Scientist: The surface this minibinder covers on RelE, a bacterial addiction module toxin, is mostly helical, with some strand and loop alongside.

The target is: MRVFVNKQFRRFSNENAISDDSLCKAVHEISIGLIHANLGGGIYKQRIARKGQGKSGGFRTIIFFKAHKTAFFILGFAKNAQDNLERNEVAGLKDLAGRMLSYDEKIIAIAVKDGALEEISCEQDVS

The starting binder is: MTEFARIVIRDFLRSGLRSAGVYRLVFLLYPGDEFDIEEEEEGLREVLEERRDVLSEEEIERILEEFLRVARRRRARRAQ

This is the structural model for those sequences.
Amino acid sequence: MRVFVNKQFRRFSNENAISDDSLCKAVHEISIGLIHANLGGGIYKQRIARKGQGKSGGFRTIIFFKAHKTAFFILGFAKNAQDNLERNEVAGLKDLAGRMLSYDEKIIAIAVKDGALEEISCEQDVS
Amino acid sequence: MTEFARIVIRDFLRSGLRSAGVYRLVFLLYPGDEFDIEEEEEGLREVLEERRDVLSEEEIERILEEFLRVARRRRARRAQ
Repeated sequence: MRVFVNKQFRRFSNENAISDDSLCKAVHEISIGLIHANLGGGIYKQRIARKGQGKSGGFRTIIFFKAHKTAFFILGFAKNAQDNLERNEVAGLKDLAGRMLSYDEKIIAIAVKDGALEEISCEQDVS
Repeated sequence: MTEFARIVIRDFLRSGLRSAGVYRLVFLLYPGDEFDIEEEEEGLREVLEERRDVLSEEEIERILEEFLRVARRRRARRAQ
């Protein structure tokens, strides 16, 4: 399972001190059926717990996910914040997910080399 | 505009999707420290102009106008 963040999400995660381990946990939760919200088309909204402010609040994330293949962290926002997508952008979200989840490794490699995507290392238990 | 963004937009054009909202969403994937709507619009125009075989000049201008409208509305909303 390969896990990626885009440039916008990386900025969000850095600004909010969200570790790569927390991102990997969110992907694992989806993979085992612990789904917070399934938006259809491989799009999930998952919550990530906030550290440093006690047990209050959290972050919501938009993740494009395809089992046994890839996960892409697309956007994040704090508790009680609305996503900052315009209506036209929301309407396109499913189309974008369909494209990104179908791309082969050659196109993903271009995106990584280009800095558009960054691959993160998640623990993978393979025996 | 990154090469990945051009690939994504070309894929959408090839499949017949001509939504400014989707194109704007692609740019959300690649935020920079300096936001330059005009450079993004110029890049989008270049990609749309590659497909003049299926896009009229009027259609290109309509898409670009809607793209700028969405981008400017988002910027104004953040500035309040």

How does it sit there?

Colleague: Its first helix lies against the target's Arg99, Tyr103 and Ile110, while its second meets Leu93 and Leu96. All structures and outcomes here are computed, with no measurements behind them. Each variant is compared with the template, the best design so far.

Scientist: What does F12Y+L29N do to the binder?

Colleague: The model makes it less likely to bind. In the first helix, Phe12 rests on the target's Asp95, Leu96 and Arg99, whereas tyrosine only grazes Asp95. In the second, Asn29 trades leucine's nonpolar contact with target Ile74 for a hydrogen bond to Asn6. Either loss of packing could be responsible.

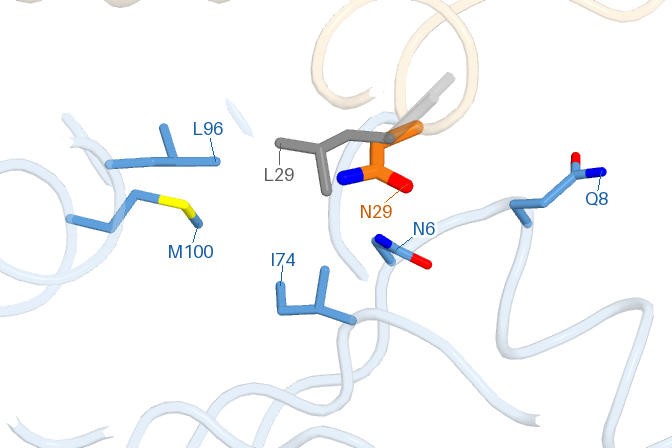
L29N beside target Asn6 and Ile74, with the old side chain gray, the new one orange and target residues blue. Only one of the repeated predictions is pictured each time, with dashes for its possible hydrogen bonds; the discussion ignores those that don't recur across predictions.

Scientist: And L29F+R73Q?

Colleague: The predicted chance of binding is about the same, so the template stays. Phe29 leaves target Ile74 for Asn6, Leu96, Met100 and Ala116, while Gln73, in the fourth helix, loses arginine's contact with target Glu86. A gain and a loss may cancel.

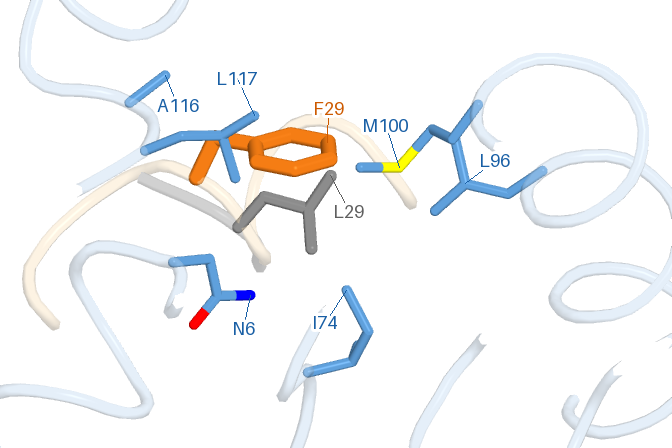
L29F with target Asn6, Ile74, Leu96 and Met100.

Scientist: What about F12M+R74K?

Colleague: Again, the model sees little difference. Met12 only brushes the target's Gly92, Asp95 and Arg99, and neither residue at binder position 74 holds a steady contact. The ring at 12 seems dispensable, though the swaps aren't kept.

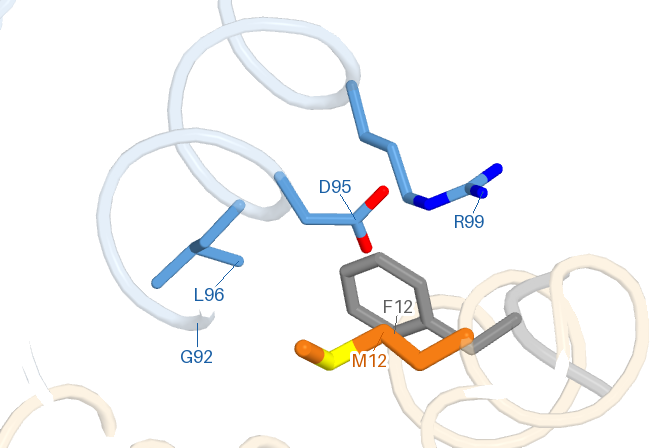
F12M near target Gly92, Asp95 and Arg99.

Scientist: How does V8A fare?

Colleague: It is less likely to bind, by the model. Val8 packs against target Tyr103, which alanine hardly reaches, and the binder's Asp11 stops packing there too. This spot apparently needs more nonpolar bulk than a methyl group.

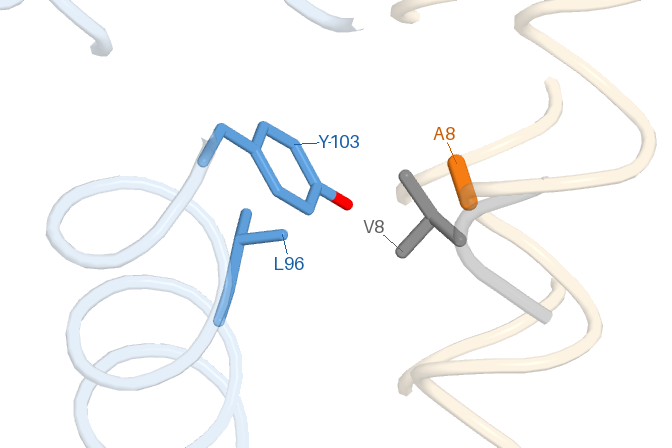
V8A with target Leu96 and Tyr103.

Scientist: Suppose we take I7L+E66R?

Colleague: Binding becomes less likely in the prediction. Leu7 meets target Ile110 just as isoleucine does, and Arg66 loses a faint contact with target Asn88. The binder's Asp11 even gains a salt bridge to Arg99, so the contacts don't explain the decline.

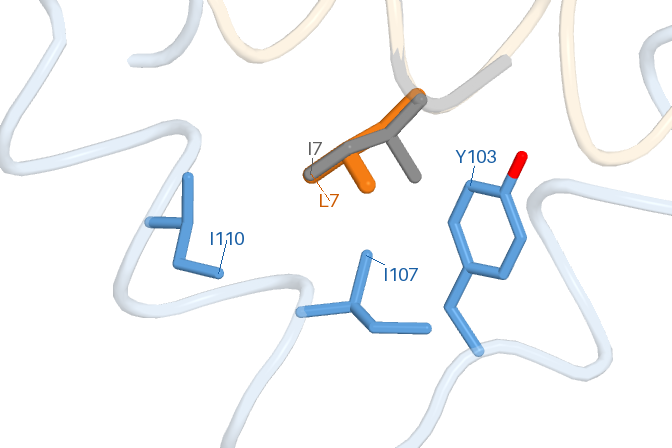
I7L beside target Tyr103, Ile107 and Ile110.

Scientist: And F4M+R73M?

Colleague: That pair lowers the modelled likelihood of binding. Phe4 sits among the target's Tyr103, Ile107, Ala111 and Ala116, and its backbone hydrogen-bonds to Asp114. Methionine picks up Met100 but loses Ile107 and that bond, while the binder's Met73 lets go of Glu86.

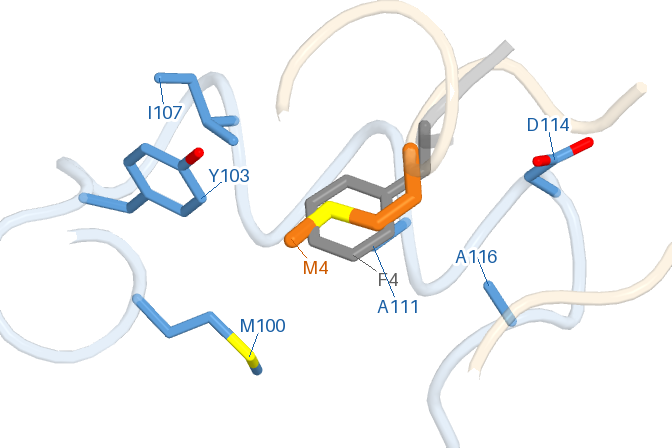
F4M among target Met100, Tyr103, Ile107 and Asp114.

Scientist: What does F4M do alone?

Colleague: It too is less likely to bind, by the model. Here Met4 keeps the backbone bond but loses target Ala116, and the binder's Asp11 no longer packs on Tyr103. A broad, rigid ring probably fills this hydrophobic site better than a flexible chain.

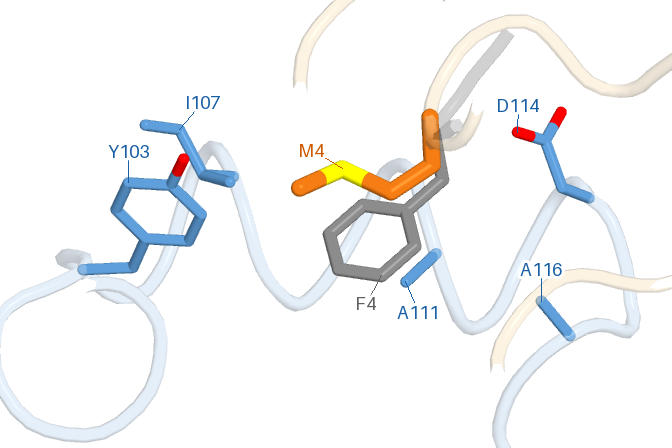
F4M with target Tyr103, Ile107, Ala111 and Ala116.

Scientist: How about E3W+Y30F+E66F?

Colleague: The model rates it less likely to bind. Trp3 keeps the backbone bond to target Asp114 but loses Ile110. In the binder's loop, Phe30 shifts from target Ala116 to Asn6, Leu96 and Met100, while Phe66 finds no steady partner. Binder Arg74 also approaches target Arg11, a possible repulsion. No single swap can be blamed.

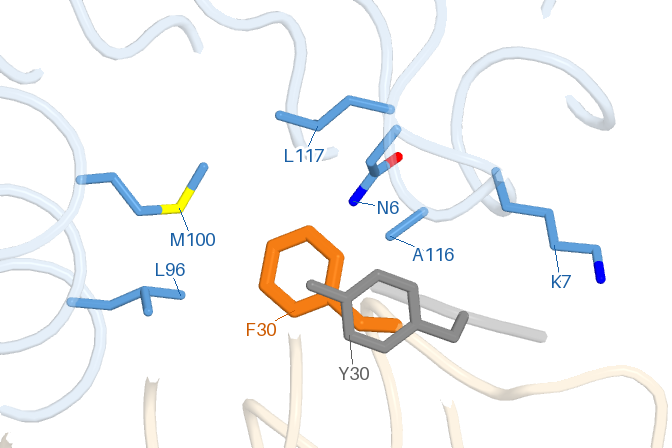
Y30F near target Asn6, Leu96, Met100 and Ala116.

Scientist: And L28N+Y30T?

Colleague: Predicted binding is less likely. Asn28, like leucine, only skims target Gln8, and it grazes Asn6 too. Thr30 gives up tyrosine's packing on target Ala116 and scarcely reaches Lys7, which suggests that position needs a larger side chain.

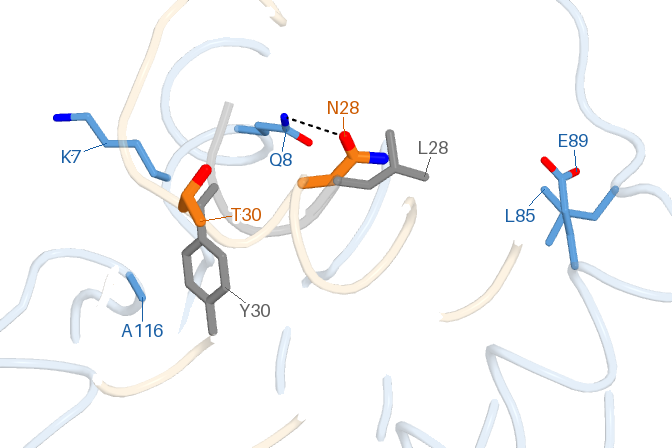
L28N+Y30T with target Lys7, Gln8 and Ala116.

Scientist: What happens with D11Y+L29I+P31R?

Colleague: It is far less likely to bind, by the model. In the template, Asp11 hydrogen-bonds to target Tyr103, Leu29 meets Ile74, and Pro31 rests on Lys7 and Gln8. The variant has no reliable placement on the target, so its contacts can't be read.

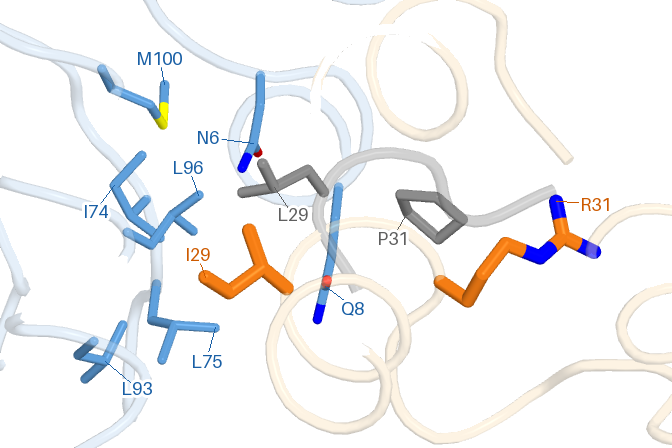
L29I+P31R with target Asn6, Gln8 and Ile74.

Scientist: And T2N+D11E?

Colleague: The predicted odds of binding fall. Asn2 loosens threonine's contact with target Asp114. Glu11 keeps the hydrogen bond to target Tyr103 without the packing, and binder Leu17 leaves Asp95. The longer acid may fit less snugly, but it isn't isolated.

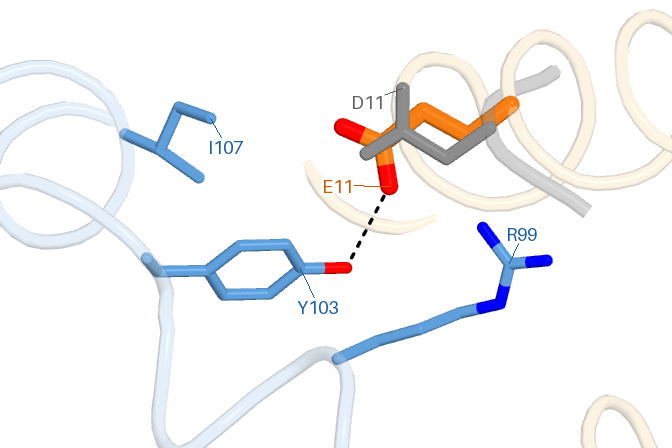
D11E beside target Arg99 and Tyr103.

Scientist: What of L29R+R73M?

Colleague: By the model, it is less likely to bind. Arg29 abandons target Ile74 and only brushes Lys7, Met73 loses Glu86, and the whole binder shifts. Plausibly, a charge is unwelcome in the nonpolar spot leucine occupies.

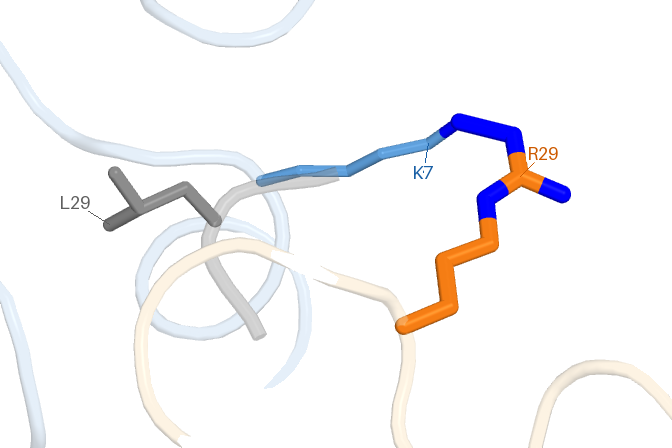
L29R near target Lys7, with the old binder laid onto the new pose.

Scientist: How does V8I+F12M turn out?

Colleague: It is more likely to bind, by the model, and becomes the template. Ile8 keeps target Tyr103 and adds Leu96, while Met12 packs only on Arg99. Binder Phe4 gains Leu117, although Asp11 and Leu17 lose packing. Since F12M makes little difference alongside R74K, isoleucine's extra bulk is the likelier cause, though that is an inference.

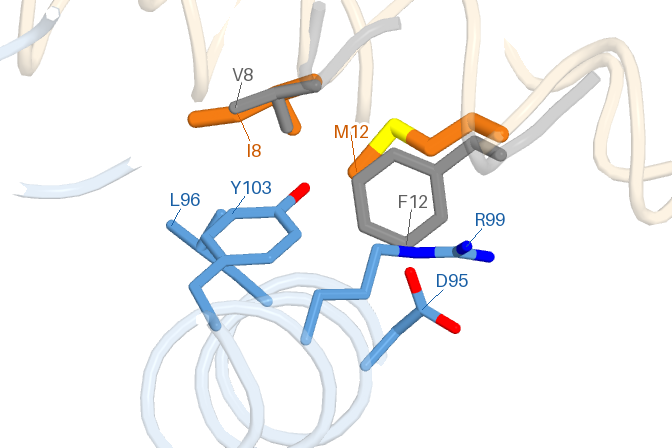
V8I+F12M with target Leu96, Arg99 and Tyr103.

Scientist: And T2S+L28R+Y30F on that template?

Colleague: The model finds it more likely to bind, so all three carry forward. Arg28 replaces a faint touch on target Gln8 with a salt bridge to Glu89. Phe30 adds Leu96 to tyrosine's partners in this template, target Asn6, Met100 and Ala116. Ser2 loses packing on Ala116, and binder Leu17 regains Asp95. Charge pairing and nonpolar burial could both help, but Y30F also appears in a losing variant.

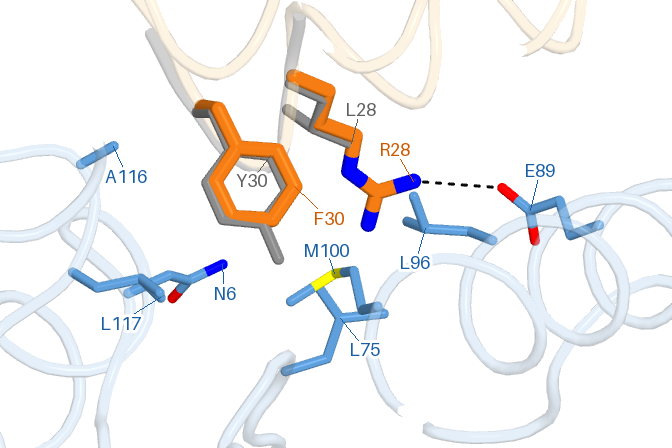
L28R+Y30F with target Asn6, Glu89, Leu96 and Met100.

Scientist: What about F35V?

Colleague: Binding is more likely in the prediction, and the swap joins the template. Neither side chain at this binder loop position steadily touches the target, so contacts offer no explanation.

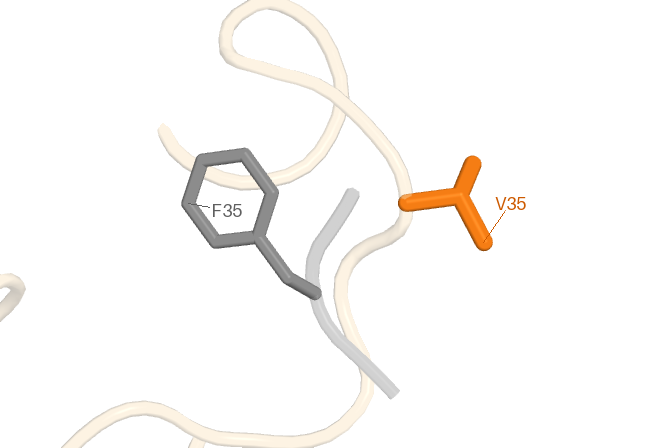
F35V, with no target residue close enough to draw.

Scientist: And I8K+R77M?

Colleague: That variant is far less likely to bind, by the model. Lys8 loses target Leu96 and barely reaches Tyr103, while Met77 forfeits a salt bridge to Glu86. Binder Phe4 also loses Met100 and Leu117, though Asp33 gains a bridge to target Lys7. A charge in the hydrophobic patch and the broken bridge may both cost.

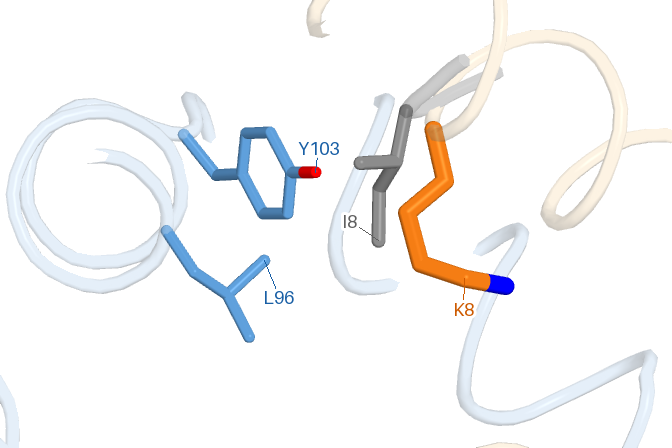
I8K beside target Leu96 and Tyr103.

Scientist: Which design comes out best overall?

Colleague: The one carrying T2S+V8I+F12M+L28R+Y30F+F35V. By the model, it is far more likely to bind than the start, and its interface is confidently predicted.

Its sequence is: MSEFARIIIRDMLRSGLRSAGVYRLVFRLFPGDEVDIEEEEEGLREVLEERRDVLSEEEIERILEEFLRVARRRRARRAQ

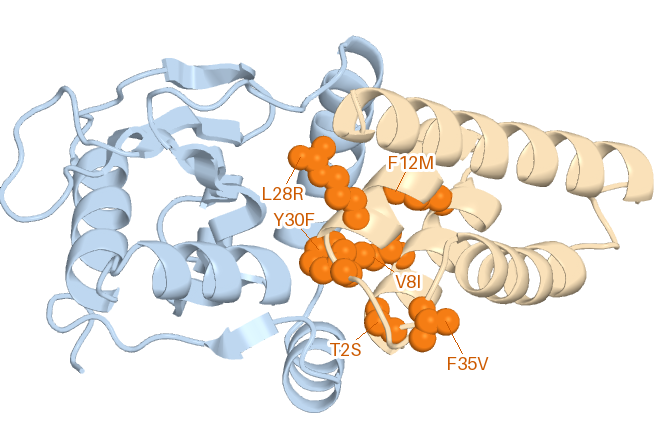
The final complex, with the target pale blue, the binder pale orange and the changed side chains as orange spheres.

Scientist: So what does this target want from a binder?

Colleague: The predictions favor a nonpolar core with polar edges. The binder's Phe4 fills the site around target Tyr103, Ile107 and Ala116, Ile7 covers Ile110, and Ile8 spans Leu96 and Tyr103. Large nonpolar residues suit binder positions 29 and 30, facing target Ile74, Leu96 and Met100. At the edges, the binder's Asp11 pairs with target Arg99 and Tyr103, and its arginines at 28, 73, 74 and 77 meet the acidic Glu86 and Glu89.

The predictions disfavor methionine at binder position 4 and alanine at 8. With less certainty, because those swaps come in groups, they also discourage a charge at 8, polar residues at 29, a small side chain at 30, and replacing Asp11 or Arg77.